Biochemist: This site mixes greasy helical side chains with polar groups and an arginine-bearing loop. How does a binder cover the nonpolar surface without stranding charges away from water? The target is an IS30 family transposase from Gammaproteobacteria, or possibly one domain of it.

Target sequence: MPEELRIVHRPEEVQTRLVPGHWEGDLIKGAFNRSCVGTLVERKTRFVVLCRMDGCTAADALEGFTRQMKKLPASMRTSLTYDRGTELTCYAELMQGLNIDVWFADPHAPWQRGSNENTNGLLRQFLPKGADLSTVSQEYLNHIALLMNTRPRQTLGWKTPSEAMEKEIAALKSRVALES

Starting minibinder, 69 residues: EFEQSPVQKDEDGIFYTASRYKDDDGNYQYYAGVFDEDDNEFYVPITAEDMEEWDGDLERLKSIVKRRR

Structural biologist: Every structure and binding outcome here comes from computation, not measurement. Each trial makes substitutions in the best binder so far, which we call the reference. The starting design has no reliably predicted placement on the target.

Biochemist: Is tyrosine 21 to isoleucine likely to harm binding?

Structural biologist: No, it is predicted to help greatly, and it becomes the reference. The binder now settles into place, with Ile21, on its third strand, against the target's Tyr140, His143 and Leu147. A compact, branched hydrocarbon probably suits this helical surface better than a long phenol, though there are no dependable tyrosine contacts to compare.

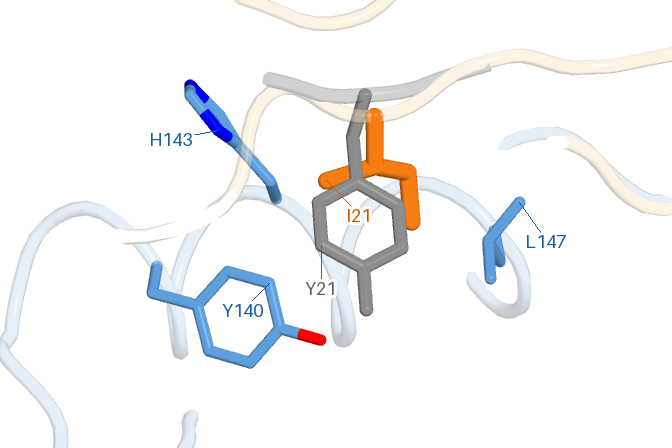
Tyrosine 21 to isoleucine near target Tyr140, His143 and Leu147, with the old binder overlaid on the new pose, the old side chain gray, the new one orange and target residues blue. These views use one predicted model apiece and draw its polar contacts as dashes; the text follows the consensus of the predictions, so the two can differ.

Biochemist: Should tyrosine 31 to phenylalanine be avoided?

Structural biologist: Not necessarily; predicted binding is about the same, and the reference stands. Either ring, on the binder's fourth strand, rests against target Phe126, so the hydroxyl seems to contribute little.

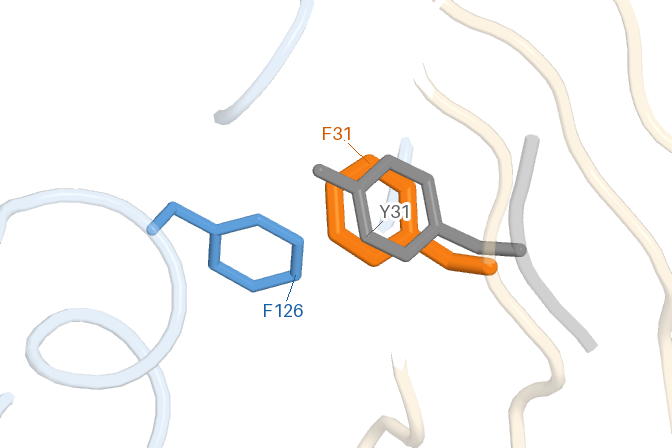
Tyrosine 31 to phenylalanine beside target Phe126.

Biochemist: How would you classify glutamine 4 to tyrosine together with glutamate 41 to proline?

Structural biologist: As affinity-reducing in the prediction, so neither is kept. On the first strand, Tyr4 trades a hydrogen bond to target Thr150 for packing against Leu146 and Thr150. On the fifth, Pro41 still meets target Leu122 and Arg151 but lacks glutamate's salt bridges to Arg151 and Arg153. Binder Asp39 and Tyr43 lose polar contacts too. Proline has no amide hydrogen and may disturb the strand, but either substitution could be responsible.

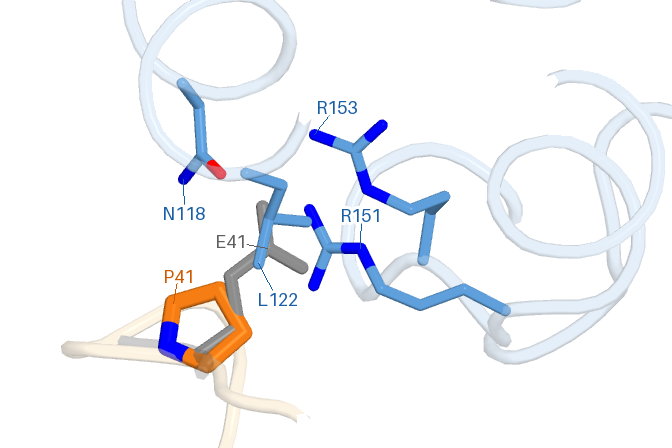
Glutamate 41 to proline among target Asn118, Leu122, Arg151 and Arg153.

Biochemist: Is binding worse or better with glutamate 41 to alanine?

Structural biologist: Better, as modelled, and this is the new reference. Ala41 gives up both salt bridges and nestles against target Leu122 and Arg151. Binder Asp39 gains a salt bridge to target Arg151 and loses one to Arg46, while binder Tyr43 leaves Arg151 and touches Met148. Perhaps holding a carboxylate against a leucine costs more in lost hydration than the bridges repay.

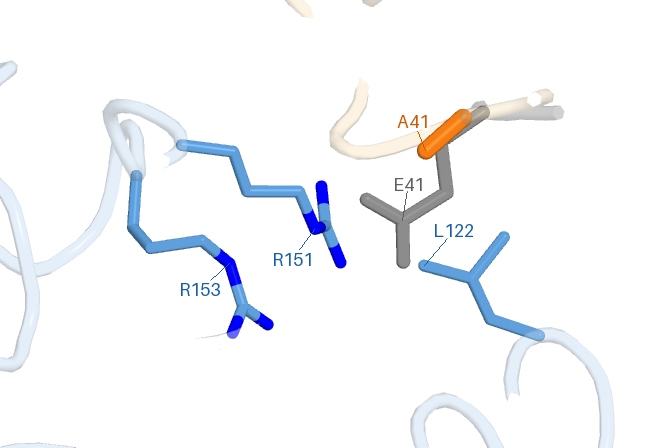
Glutamate 41 to alanine with target Leu122, Arg151 and Arg153.

Biochemist: Is phenylalanine 35 to lysine likely to be harmful?

Structural biologist: Yes, predicted binding falls sharply, so phenylalanine stays. Its ring, on the fourth strand, lies against target Arg151 and Pro152; with lysine, the binder has no trustworthy placement. Losing that flat surface and bringing a positive charge near arginines could both matter.

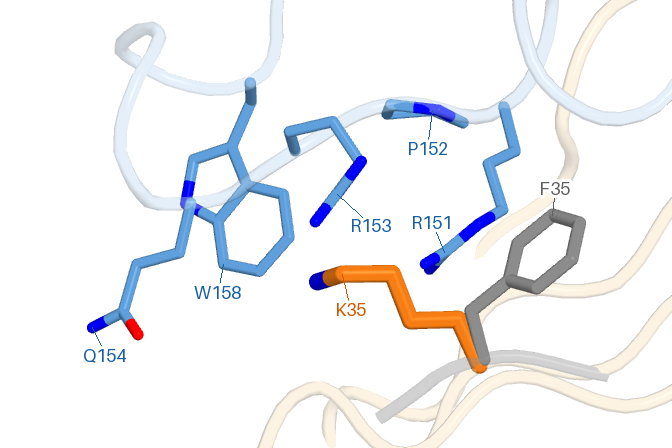
Phenylalanine 35 to lysine, overlaid on the earlier pose, near target Arg151, Pro152, Arg153, Gln154 and Trp158.

Biochemist: Should we avoid lysine 22 to glutamate combined with aspartate 23 to asparagine?

Structural biologist: No, the pair boosts predicted binding, and both enter the reference. These third-strand residues lose a backbone hydrogen bond to target His143 and packing against Tyr140, respectively. Glu22 only grazes His143, and Asn23 skims Glu139 and His143. Around them, binder Ile21 exchanges target Tyr140 for Leu146, Gln4 lies against Thr150, and Asp24 swaps a hydrogen bond to target Ser137 for a backbone one to Glu139. The gain may come from this reseating, but neither substitution can claim it alone.

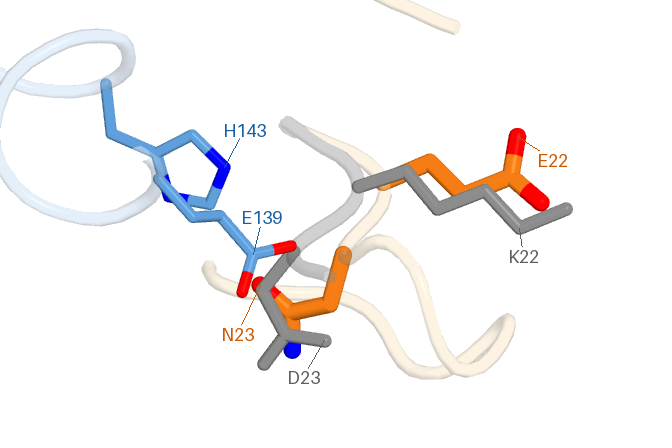
Lysine 22 to glutamate and aspartate 23 to asparagine near target Glu139 and His143, with the old binder overlaid on the new pose.

Biochemist: Does tyrosine 43 to phenylalanine enhance affinity, reduce it or leave it alone?

Structural biologist: It greatly reduces computed affinity and is dropped. Both rings, on the fifth strand, fit against target Leu122, Phe126 and Leu147, and the backbone hydrogen bond to Gln125 survives. But in the current reference, tyrosine also hydrogen-bonds to target Arg151 and the Leu147 backbone. Phenylalanine cannot, which probably leaves those groups poorly satisfied. A new salt bridge from binder Asp39 to target Arg153 does not compensate.

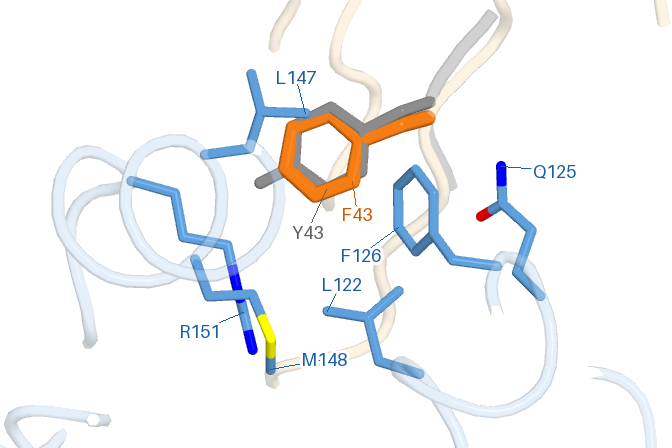
Tyrosine 43 to phenylalanine among target Leu122, Gln125, Phe126, Leu147, Met148 and Arg151.

Biochemist: Is binding better or worse with phenylalanine 2 to methionine plus alanine 41 to aspartate?

Structural biologist: Far worse in the model, so the reference holds. On the first strand, Phe2 covers target Leu146 and Thr150, whereas Met2 lies against His143, Leu146 and Leu147. Asp41 keeps alanine's contacts and adds a salt bridge to target Arg151, while several contacts gained in the last improvement disappear. A carboxylate beside Leu122 may again be costly, though methionine's share is unknown.

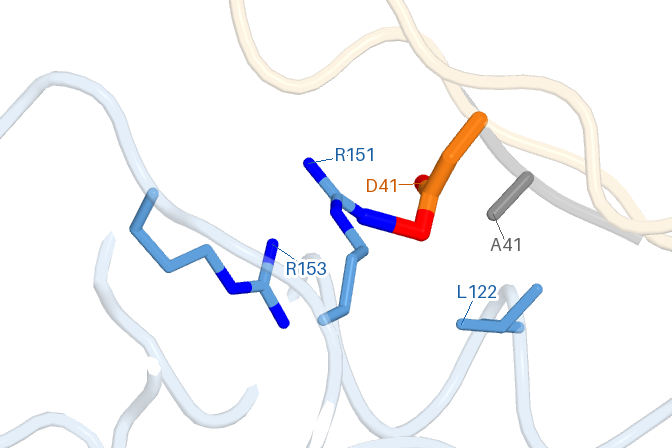
Alanine 41 to aspartate with target Leu122, Arg151 and Arg153.

Biochemist: Is phenylalanine 35 to histidine likely to hurt?

Structural biologist: Yes, the predicted loss is large, and it is discarded. Histidine still touches target Arg151 but no longer Pro152, and binder Tyr43 loses its hydrogen bond to Arg151. A smaller, more polar ring seems to cover this loop poorly.

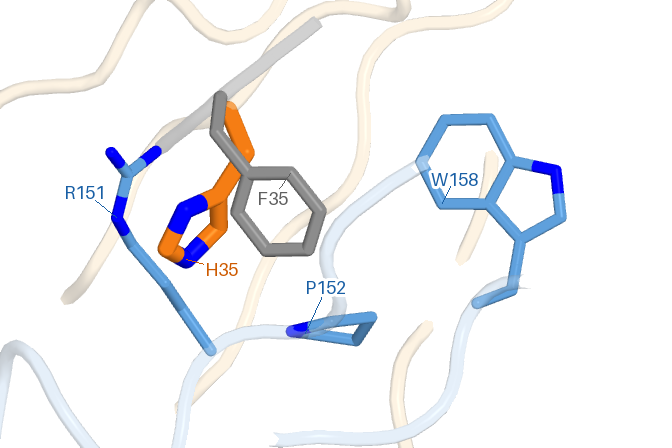
Phenylalanine 35 to histidine near target Arg151, Pro152 and Trp158.

Biochemist: Should asparagine 23 to tyrosine with phenylalanine 42 to leucine be avoided?

Structural biologist: Yes, predicted binding drops, and neither is adopted. Tyr23 makes fuller contact than asparagine, against target Glu139, Tyr140 and His143. Leu42, on the fifth strand, only brushes target Leu122 and Gln125, as phenylalanine does. Meanwhile the binder loses its Ile21 contact with target Leu146 and its Tyr43 hydrogen bond to Arg151. Added contact in one place may unseat others, but the two substitutions cannot be separated.

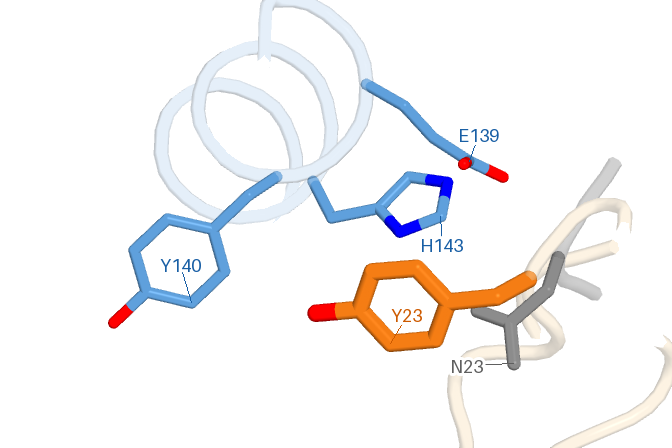
Asparagine 23 to tyrosine beside target Glu139, Tyr140 and His143.

Biochemist: How do you classify phenylalanine 42 to arginine on its own?

Structural biologist: It is predicted to be affinity-reducing, so Phe42 remains. Either side chain has only glancing contact with target Leu122 and Gln125, yet neighbouring binder Tyr43 loses its hydrogen bond to target Arg151. The effect may be indirect, through the way this strand sits.

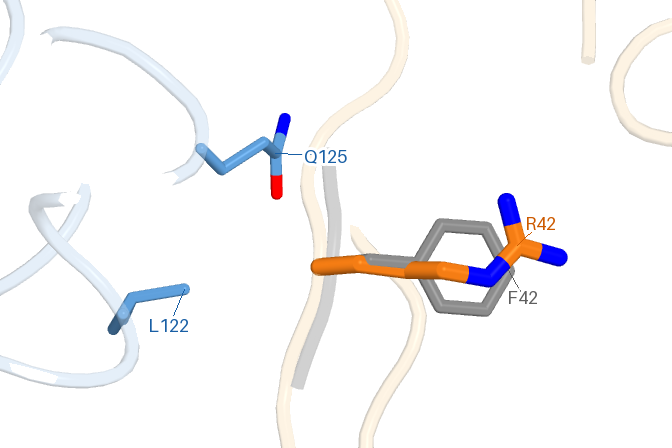
Phenylalanine 42 to arginine near target Leu122 and Gln125.

Biochemist: Worse or better with phenylalanine 35 to tryptophan?

Structural biologist: Neither; modelled binding is essentially unchanged, as is the reference. Tryptophan covers target Arg151 and Pro152 just as phenylalanine does. Taken with lysine and histidine, that suggests a need for a broad, mostly nonpolar ring.

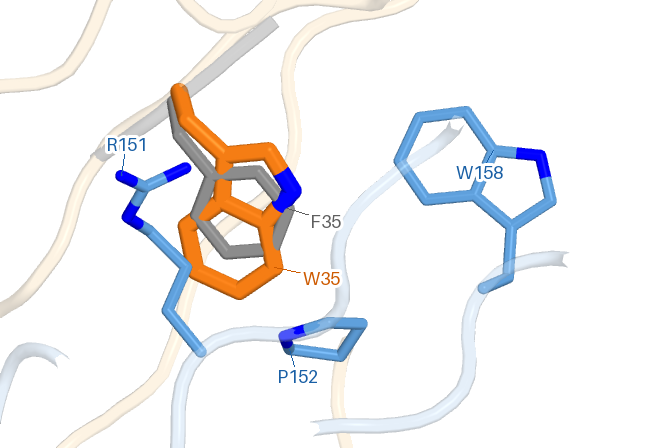
Phenylalanine 35 to tryptophan near target Arg151, Pro152 and Trp158.

Biochemist: Is phenylalanine 42 to threonine likely to be harmful?

Structural biologist: Yes, it is expected to weaken binding severely and is not kept. Threonine retains the same faint touch on target Leu122 and Gln125, so the contacts don't explain the loss. Phe42 might support the binder's own fold.

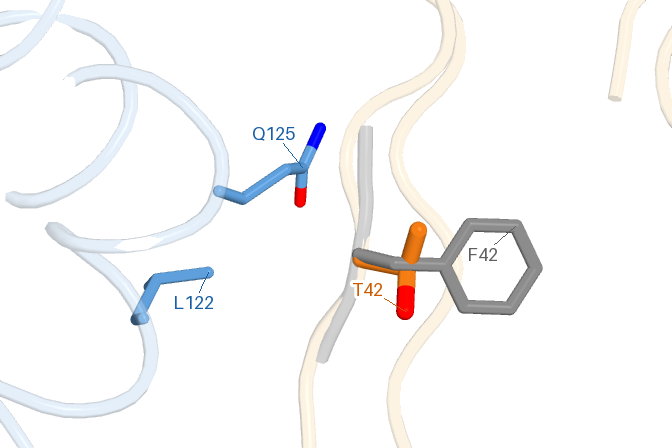
Phenylalanine 42 to threonine near target Leu122 and Gln125.

Biochemist: Should we steer clear of glutamate 22 to methionine with tyrosine 43 to aspartate?

Structural biologist: Yes, predicted binding collapses, and we keep the reference. The model can no longer place the binder reliably. Glu22 has little target contact to lose, whereas Asp43 removes tyrosine's ring and hydroxyl and offers a charge to target Leu122, Phe126 and Leu147. That makes it the likelier cause, although this trial does not isolate it.

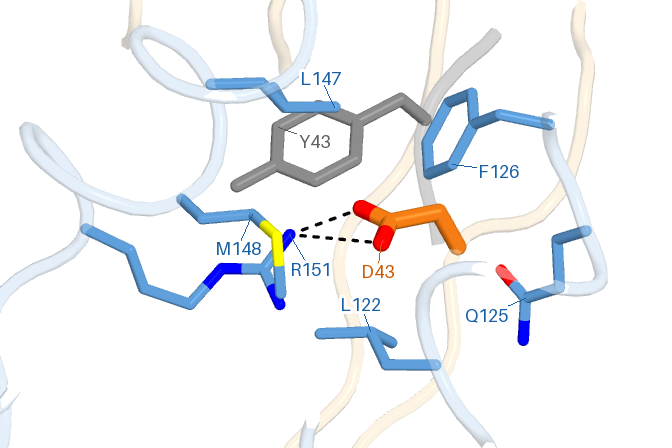
Tyrosine 43 to aspartate with target Leu122, Gln125, Phe126, Leu147, Met148 and Arg151.

Biochemist: Where does glutamate 37 to tyrosine with aspartate 39 to glutamine fall: enhancing, reducing or neutral?

Structural biologist: Reducing, by prediction, so both are set aside. Tyr37, in a binder loop, leans on target Trp158 as glutamate does. Gln39, on the fifth strand, loses aspartate's salt bridge to target Arg151 and finds no stable partner. The binder shifts, and its Phe2 and Gln4 lose packing against target Thr150. The bridge may help hold the orientation, though tyrosine could also drive the movement.

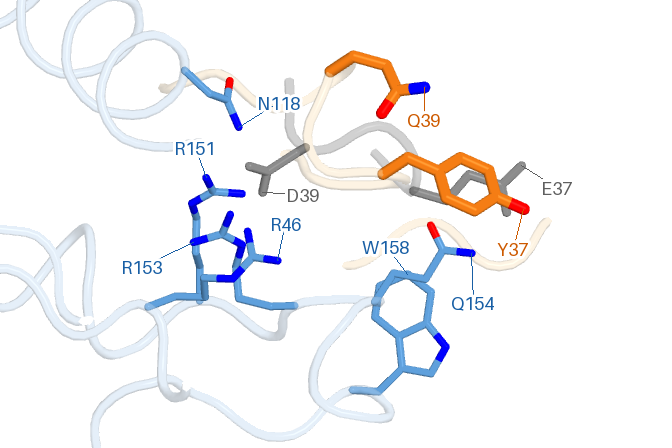
Aspartate 39 to glutamine and glutamate 37 to tyrosine with target Arg46, Asn118, Arg151, Arg153, Gln154 and Trp158.

Biochemist: Is binding worse or better with asparagine 23 to serine?

Structural biologist: Neither; the prediction hardly moves, and Asn23 stays. Both small polar residues sit at the fringe of target Glu139 and His143, so the amide appears dispensable.

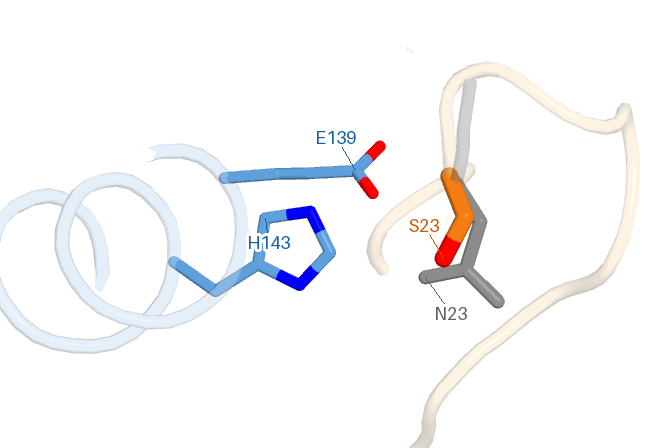
Asparagine 23 to serine near target Glu139 and His143.

Biochemist: Which design is best overall?

Structural biologist: The one carrying tyrosine 21 to isoleucine, lysine 22 to glutamate, aspartate 23 to asparagine and glutamate 41 to alanine. Its predicted binding far exceeds the starting design's, and its interface is modelled with confidence.

Final sequence: EFEQSPVQKDEDGIFYTASRIENDDGNYQYYAGVFDEDDNAFYVPITAEDMEEWDGDLERLKSIVKRRR

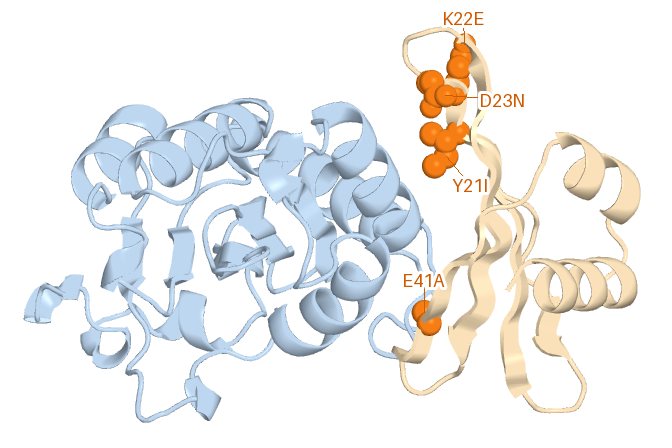
The whole final complex, with the target pale blue, the binder pale orange and side chains that differ from the start as orange spheres.

Biochemist: So what does this target want from a binder?

Structural biologist: The predictions favor nonpolar cover for its helices, with a few well-placed polar partners. On the binder, that means a compact hydrophobe at 21 against target His143, Leu146 and Leu147, and a small uncharged residue, alanine, at 41 against Leu122 and Arg151. Position 43 needs tyrosine, for both ring and hydroxyl, and 35 needs phenylalanine or tryptophan over target Arg151 and Pro152. Binder Phe2 and Gln4 at target Thr150, and binder Asp39 paired with Arg151, look worth keeping, though they change only in paired substitutions. Phe42 is favored despite its slight contact, while 31 accepts tyrosine or phenylalanine and 23 asparagine or serine.

The predictions argue against lysine or histidine at 35, removing the hydroxyl at 43, arginine or threonine at 42, and an acid at 41, even one that forms salt bridges.